The target is the bacterial small ribosomal subunit protein bS6.

Target sequence: MQRMRFYEVTFIVDDQIGEESIKAEVKKIEDFIGNNGGKVEKTGSLGTRRFAYPIKKREHGYYSFIQFWADPPLLPSLESSLRLDEAILRYLIVAAPKKHSEEQNREESPETSEER

Starting nanobody, numbered sequentially along its chain: QVQLVESGGGLVQAGDSLRLSCAASGRPSDYSAMGWFRQALGKEREFVAVILLIFGLTYYTDSVKGRFTISRDNAKNTVYLQMNSLKPEDTAVYYCARGTWRSLWTFFETNGYRYWGQGTQVTVSS

In silico complex, binder last:
């Protein structure tokens, strides 16, 4: 796993498009990552939730996240794809913490070790 | 530079409601998480609630779900914690905190937040 880094994209899908179209949007993002050299680790959902305040004139939306490994150059491409997708109300991509397992909290980041 | 000032604490009876305010001196953040933590006597500071501003998303610790509501007023740079059906175990110093989005999980931990208020005491008697 050379130079790949761990990321998390959190995004809101317009839930007015219907459940099947929501599933298609999530899969579209997964496929984009996989087709561009990334590897999806986990996809999850917080379901449809009411916003604390309106977003793009909506009061609720479908929240999902994808945790994935990718080379950093994938990120601008993914961001461009999300920005152009009218069904995506908001998104944010962040570098995720290197802590994967909840039972294994003592690990240091491998990249902070010398050569490891 | 951000300063956070909590207010609205006090002594109330079990079953009462109380509304905490957190005023920020800097520009309110579209890019940040605003959280409430609490510290009971002799215990570590624990997560209560967070609002993730870019997403309008809220989270609560299990013991306060359905009773507490976090909200914000963009015009006044203020975040609120409405606390209903208060219980004696809610007695604590409540702290407002502000951090930058890093991942969904970092906002449950104190080290996800750079800026902290001085705290406001909430005491719930039976």
């Amino acid at each position: 796993m050379q130079r790949m880094r761990f990321y998390e994209v959190t995004f809101i899908v317009d839930d007015q498009i219907g459940e099947e179209s929501i599933k298609a949007e999530v899969k579209k993002i997964e496929d984009f990552i996989g087709n561009n050299g990334g590897k999806v680790e986990k996809t999850g959902s917080l379901g449809t939730r009411r916003f604390a305040y309106p977003i793009k004139k909506r009061e609720h939306g479908y929240y999902s996240f994808i945790q994935f490994w990718a080379d950093p150059p994938l990120l601008p491409s993914l961001e461009s794809s999300l920005r152009l997708d009218e069904a995506i109300l908001r998104y944010l991509i962040v570098a995720a913490p290197k802590k994967h397992s909840e039972e294994q909290n003592r690990e240091e980041s491998p990249e902070t070790s010398e050569e490891r | 530079q951000v300063q956070l000032v909590e207010s609205g604490g006090g002594l109330v009876q079990a079953g009462d409601s109380l509304r905490l305010s957190c005023a920020a001196s800097g520009r309110p953040s579209d890019y940040s998480a605003m959280g409430w933590f609490r510290q009971a006597l002799g215990k570590e500071r624990e997560f209560v609630a967070v609002i993730l501003l870019i997403f309008g998303l809220t989270y609560y610790t299990d013991s306060v779900k359905g009773r507490f509501t976090i909200s914000r007023d963009n015009a006044k740079n203020t975040v609120y914690l409405q606390m209903n059906s208060l219980k004696p175990e809610d007695t604590a110093v409540y702290y407002c905190a502000r951090g930058t989005w890093r991942s969904l999980w970092t906002f449950f931990e104190t080290n996800g937040y750079r800026y902290w208020g001085q705290g406001t005491q909430v005491t719930v008697s039976s």

Nothing here comes from a binding experiment: structures and outcomes alike are predictions.

## Step 1: Position 104

We begin with L104Y in the binder's CDR3, and it is inferior by the score. Leu104 rests against target Phe65 and hydrogen-bonds through its backbone to target Glu8. Tyrosine meets target Leu75 instead, in a shifted pose that separates binder Leu57 from target Leu46. The ring may be too bulky for the original spot, and the starting design remains the running best.

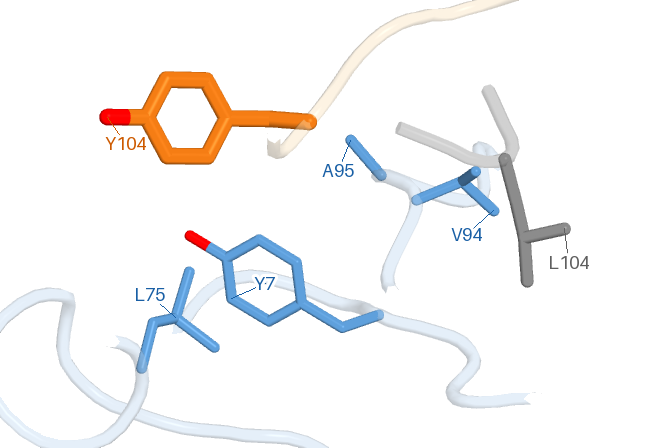
L104Y near target Leu75 and Val94, with the old binder laid onto the new pose, the old side chain gray, the new one orange and target residues blue. Here and below, any dashes link polar atoms that lie close in one sampled model; a bond that most other predictions lack is treated as absent in the text.

## Step 2: Positions 55 and 59

F55W+Y59F, in CDR2, is predicted to bind more weakly. Phe55 sits among target Thr10, Ile12, Tyr63, Arg90, Tyr91 and Leu92, while binder Tyr59 leans on target Leu46. The variant cannot be placed reliably. Tryptophan may overfill its site, though the lost tyrosine hydroxyl could also matter.

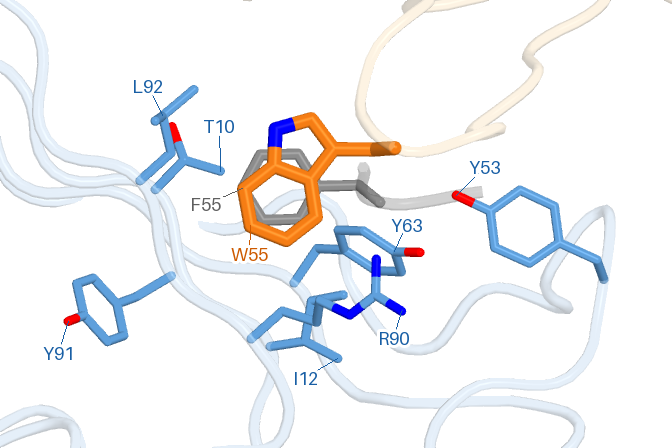
F55W among target Thr10, Ile12, Tyr63 and Leu92.

## Step 3: Positions 53 and 56

With L53P+G56A, the design is far inferior by the score. Both CDR2 residues bond through their backbones, Leu53 to target Tyr53 and Gly56 to the backbone of target Ala52. Afterwards, no dependable pose emerges. Proline lacks an amide hydrogen and alanine allows fewer conformations than glycine, so either might spoil this pairing.

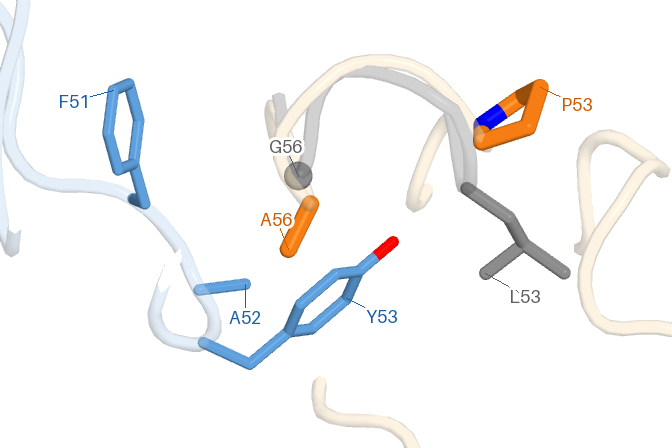
L53P+G56A laid onto the earlier pose, beside target Phe51, Ala52 and Tyr53.

## Step 4: Positions 101 and 104

W101Y+L104I, in CDR3, is predicted to bind more tightly and becomes the running best. Tyr101 keeps tryptophan's packing against target Leu92 and Val94 and adds hydrogen bonds to target Glu8 and Thr10. Ile104 preserves leucine's contacts and also presses on target Glu8 and Leu46. Both seem suited to this partly polar strand surface, and we cannot divide the credit.

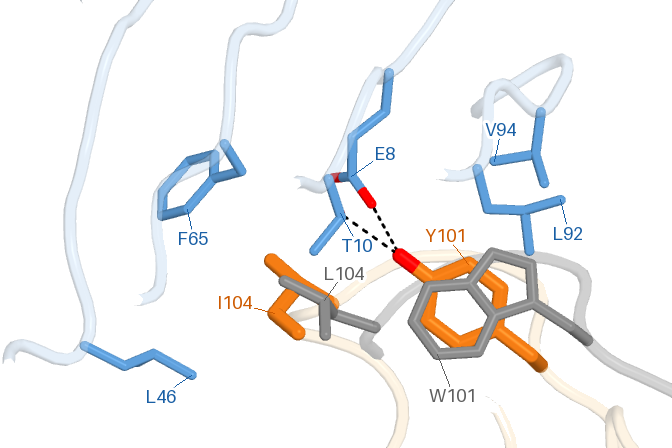
W101Y+L104I with target Glu8, Thr10, Leu46, Phe65, Leu92 and Val94.

## Step 5: Positions 55 and 103

Next comes F55S+S103L, far inferior by the score. It removes the ring lying against target Ile12 and Leu92, along with the Ser103 hydroxyl, whose residue bonds to target Glu8. No trustworthy pose remains, plausibly because a greasy patch receives a polar residue while an acid receives a greasy one.

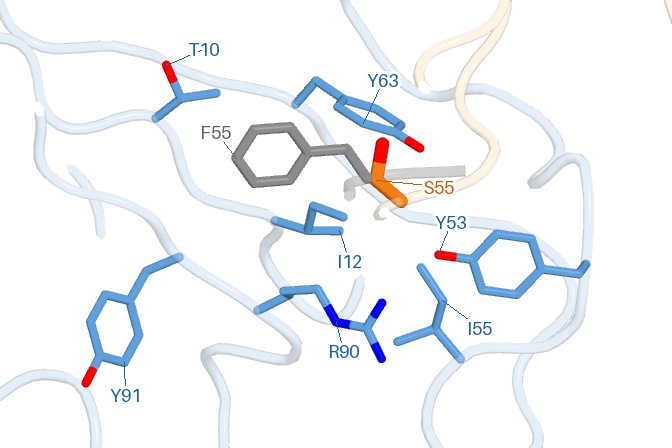
F55S laid onto the earlier pose, near target Thr10, Ile12 and Tyr63.

## Step 6: Positions 102 and 103

For R102M+S103K, predicted binding is much weaker. Beforehand, Arg102 skims target Val94 through Ala96, and binder Ser103 bonds to target Glu8. Their replacements only graze target Glu108 and Arg106. As the pose shifts, binder Tyr101 and Ile104 lose their bonds to Glu8 too, suggesting that this polar network helps position CDR3.

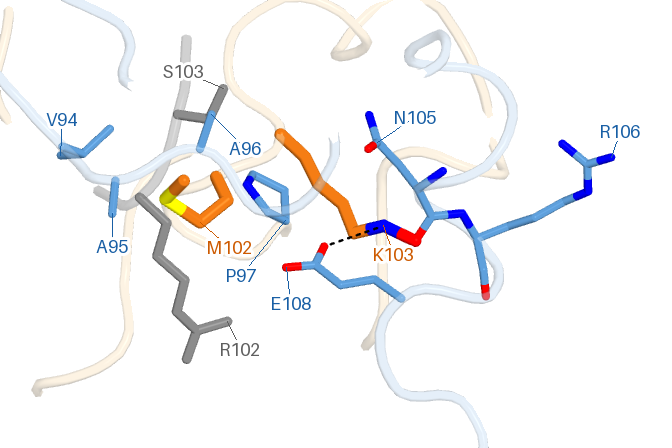
R102M+S103K with target Val94, Ala96, Arg106 and Glu108.

## Step 7: Positions 55 and 111

F55L+N111S is superior by the score, and we carry both substitutions forward. Leu55 covers less than phenylalanine but retains target Thr10, Leu92 and the backbone bond to Tyr63. The pose adjusts: binder Leu53 now meets target Tyr53, Ile54 meets target Leu92, and the Gly56 backbone bonds to target Tyr63. Perhaps the smaller residue lets CDR2 settle. Position 111 makes no lasting contact either way, but could contribute indirectly.

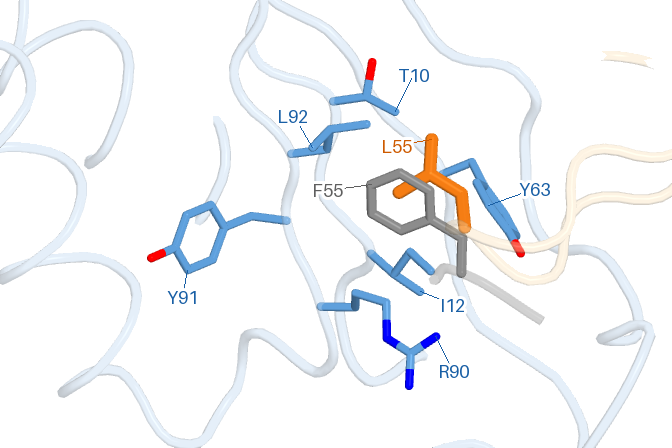
F55L among target Thr10, Tyr63, Arg90 and Leu92.

## Step 8: Position 54

I54A leaves the score about level and is not kept. In a shifted pose, alanine gives up isoleucine's contact with target Leu92 but maintains the backbone bond to target Arg90. The main chain seems to matter more here.

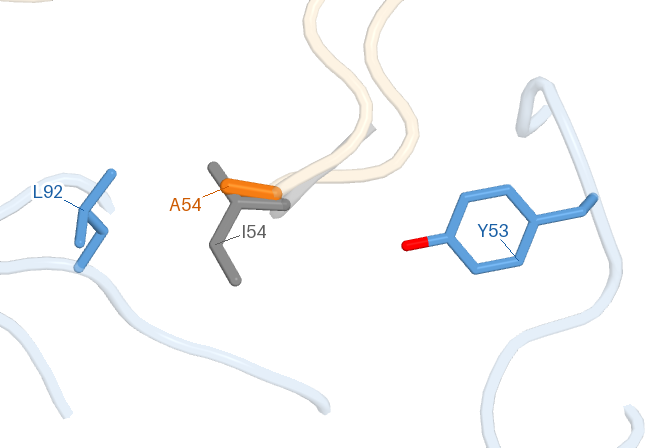
I54A beside target Tyr53 and Leu92.

## Step 9: Positions 104 and 108

I104K+F108G is predicted to bind far more weakly. Ile104 lies against target Glu8 and Phe65, and binder Phe108 covers target Leu46. The variant docks differently, with lysine at target Leu75 and Ile93 and glycine holding nothing consistently. Losing both hydrophobic side chains probably unseats CDR3.

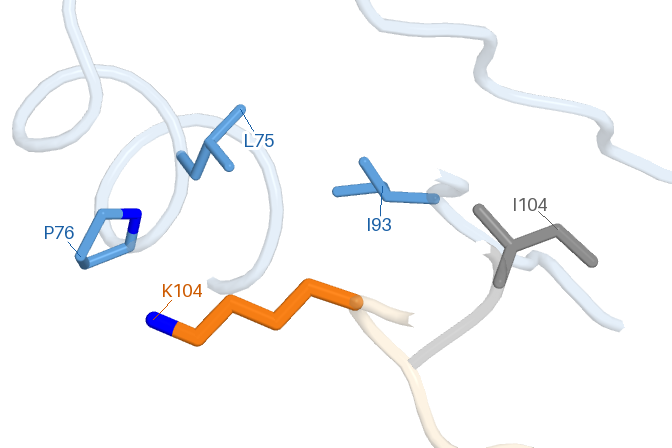
I104K near target Leu75, Pro76 and Ile93, with the old binder laid onto the new pose.

## Step 10: Positions 102 and 106

R102S+T106Q comes out inferior by the score. In the running best, Arg102 forms a salt bridge with target Glu103; serine merely brushes target Glu8 and Val94. Thr106 has no stable partner, and glutamine just reaches target Pro97 and His100. The pose moves, breaking the bond from binder Tyr101 to target Glu8 and packing on target Tyr53 and Phe65. These losses together may explain the decline.

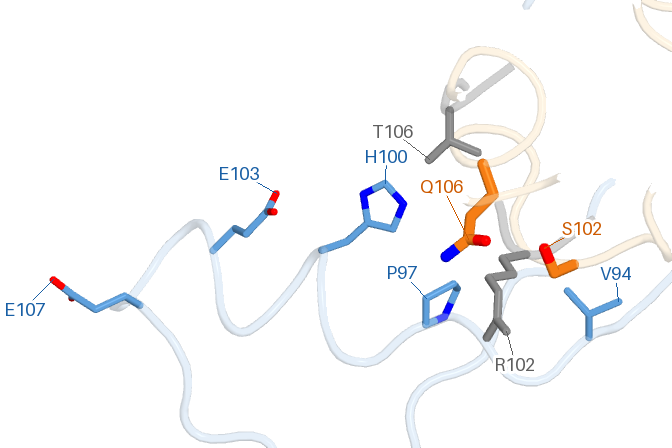
R102S+T106Q with target Val94, Pro97, His100 and Glu103.

## Step 11: Position 105

With W105L alone, the nanobody is predicted to bind more tightly, giving a new running best. Tryptophan lies against target Lys42, whereas leucine joins binder Ile104 on target Phe65. Over in CDR2, Leu55 gains contact with target Arg90. A compact aliphatic group on that aromatic ring appears to be the better fit.

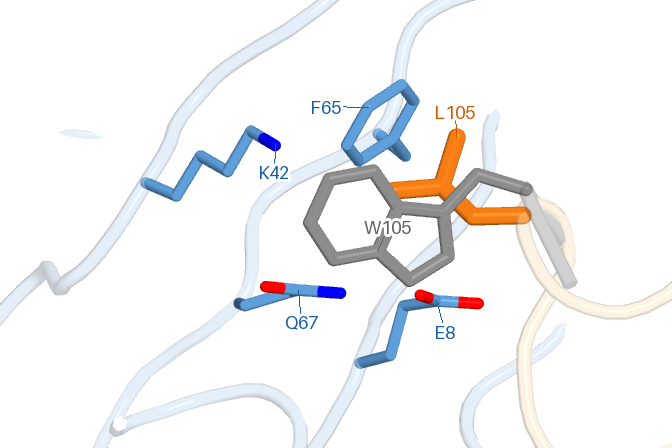
W105L with target Glu8, Lys42, Phe65 and Gln67.

## Step 12: Positions 30 and 54

D30S+I54A makes no real difference to the score, so the running best stands. In CDR1, neither Asp30 nor serine engages the target steadily. Ala54 again releases target Leu92 while keeping its backbone bond to target Arg90, so that packing looks dispensable.

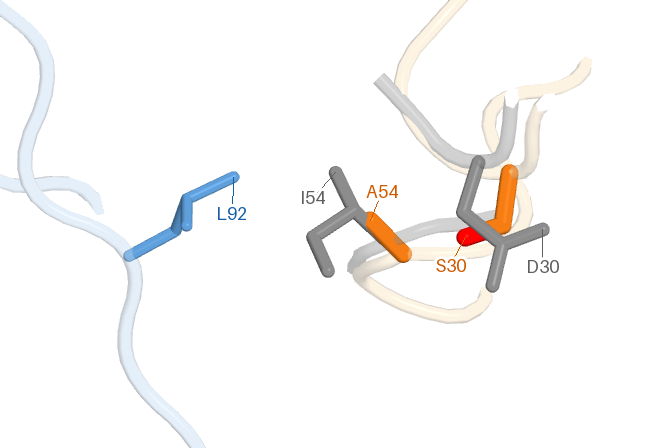
D30S+I54A and target Leu92, with the old binder laid onto the new pose.

## Step 13: Positions 53 and 56

L53P+G56A, now on the updated design, is predicted to bind much more weakly. By this point Leu53 both bonds to and rests on target Tyr53, and the Gly56 backbone bonds to target Ala52 and Tyr63. Again the variant finds no convincing placement, which suggests that this backbone geometry is still needed.

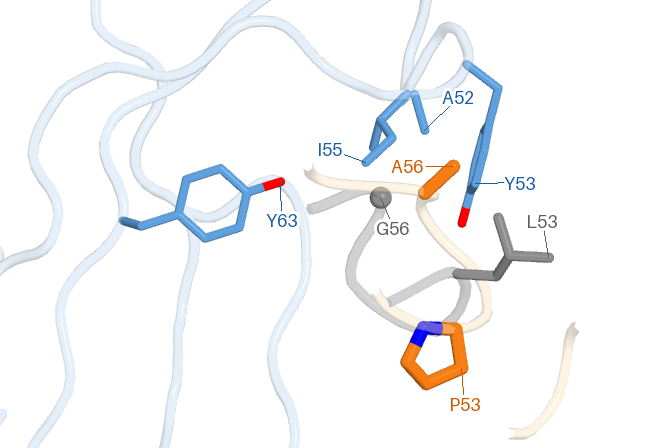
L53P+G56A laid onto the earlier pose, near target Ala52, Tyr53 and Tyr63.

## Step 14: Positions 53 and 58

L53S+T58A roughly ties with the running best and is set aside. Ser53 loses the packing on target Tyr53 but keeps the backbone bond. Thr58 bonds to the backbone of target Arg50 and touches target Ala52, both of which alanine only skims. Binder Arg102 also leaves target Pro97. Apparently these side-chain contacts can be spared.

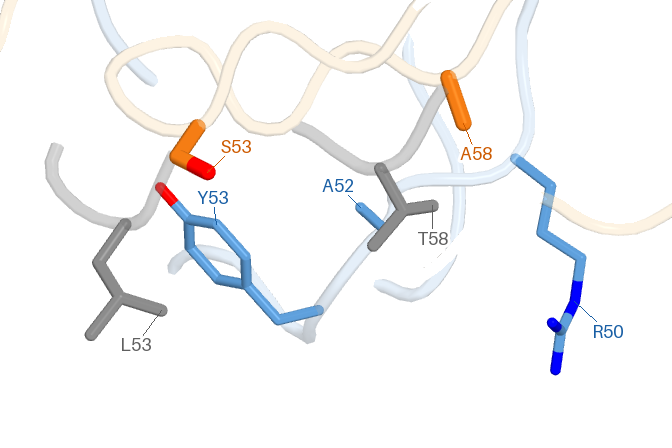
L53S+T58A beside target Arg50, Ala52 and Tyr53.

## Step 15: Positions 58 and 59

T58S+Y59F proves far inferior by the score. Ser58 trades threonine's contacts for a backbone bond to target Arg49, while Phe59 lies on target Leu46 and Arg49 just as tyrosine does. Other contacts reshuffle: binder Gly56 loses its bond to target Tyr63, for example, while binder Tyr31 gains target Val94. The contacts do not explain so large a drop. Y59F also features in step 2, but is never tested alone.

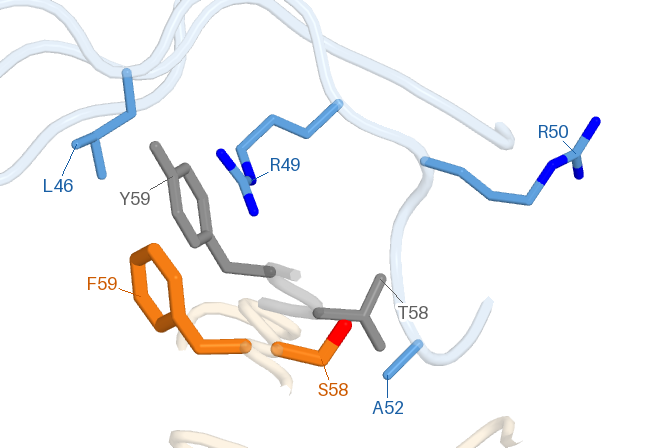
T58S+Y59F with target Leu46, Arg49, Arg50 and Ala52.

## Step 16: Positions 54 and 57

After I54E+L57A, predicted binding is far weaker. Ile54 touches target Leu92, and Leu57 spans target Leu46 and Tyr63; the variant has no reliable pose. Since alanine is tolerated at 54, the likelier causes are a new charge beside a hydrophobic patch, the loss of Leu57, or both.

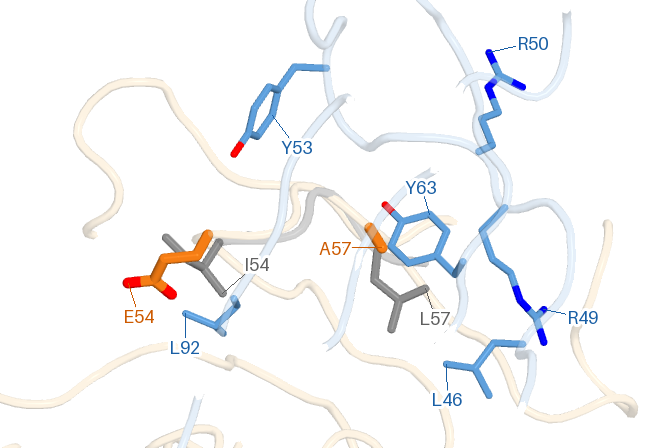
I54E+L57A with target Leu46, Tyr63 and Leu92.

## Step 17: Positions 31 and 102

Y31W+R102K scores about the same and is not adopted. In CDR1, tryptophan keeps tyrosine's contact with target Leu92 and adds target Pro110. Lysine rests on target Pro97 as arginine does. Similar chemistry seems to do a similar job.

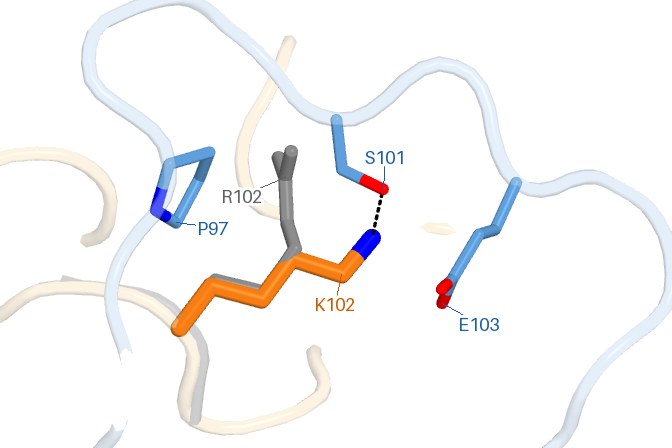
R102K near target Pro97 and Glu103, with the old binder laid onto the new pose.

## Step 18: Position 106

T106L leaves predicted binding essentially unchanged, and we keep threonine. Neither residue makes a persistent target contact from this CDR3 position, so the added hydrophobicity presumably has nothing to cover.

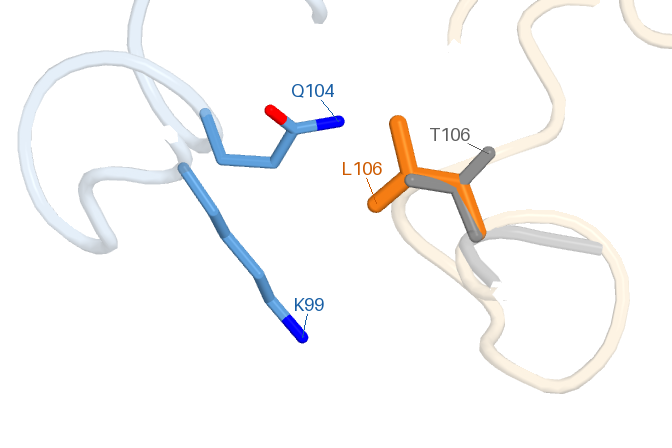
T106L near target Lys99 and Gln104, with the old binder laid onto the new pose.

## The resulting design

The best design overall carries F55L+W101Y+L104I+W105L+N111S. It is far superior to the start by the score, and its interface is predicted with confidence.

Final sequence: QVQLVESGGGLVQAGDSLRLSCAASGRPSDYSAMGWFRQALGKEREFVAVILLILGLTYYTDSVKGRFTISRDNAKNTVYLQMNSLKPEDTAVYYCARGTYRSILTFFETSGYRYWGQGTQVTVSS

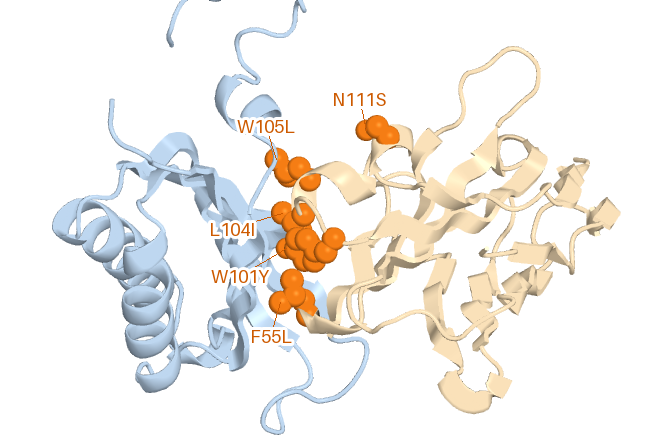
The whole final complex, with the target pale blue, the binder pale orange and side chains that differ from the start as orange spheres.

So what does bS6 want from a binder? In CDR2, the predictions favor a backbone that can bond to target Ala52, Tyr53, Tyr63 and Arg90, with glycine retained at 56. They favor leucine at 55, against target Thr10 and Leu92, and keeping binder Leu57 and Tyr59 over target Leu46. The side chains at binder positions 53 and 54 can shrink.

In CDR3, they favor Tyr101, which combines a bond to target Thr10 with packing on target Leu92 and Val94, and a small polar Ser103 facing target Glu8. Aliphatic residues at 104 and 105 cover target Phe65, while binder Phe108 covers target Leu46.

The cautions come mostly from paired substitutions, so individual blame is uncertain. The predictions disfavor proline at 53 with alanine at 56, glutamate at 54 with alanine at 57, and serine at 58 with phenylalanine at 59. They also argue against tryptophan or serine at 55, leucine or lysine at 103, and tyrosine or lysine at 104.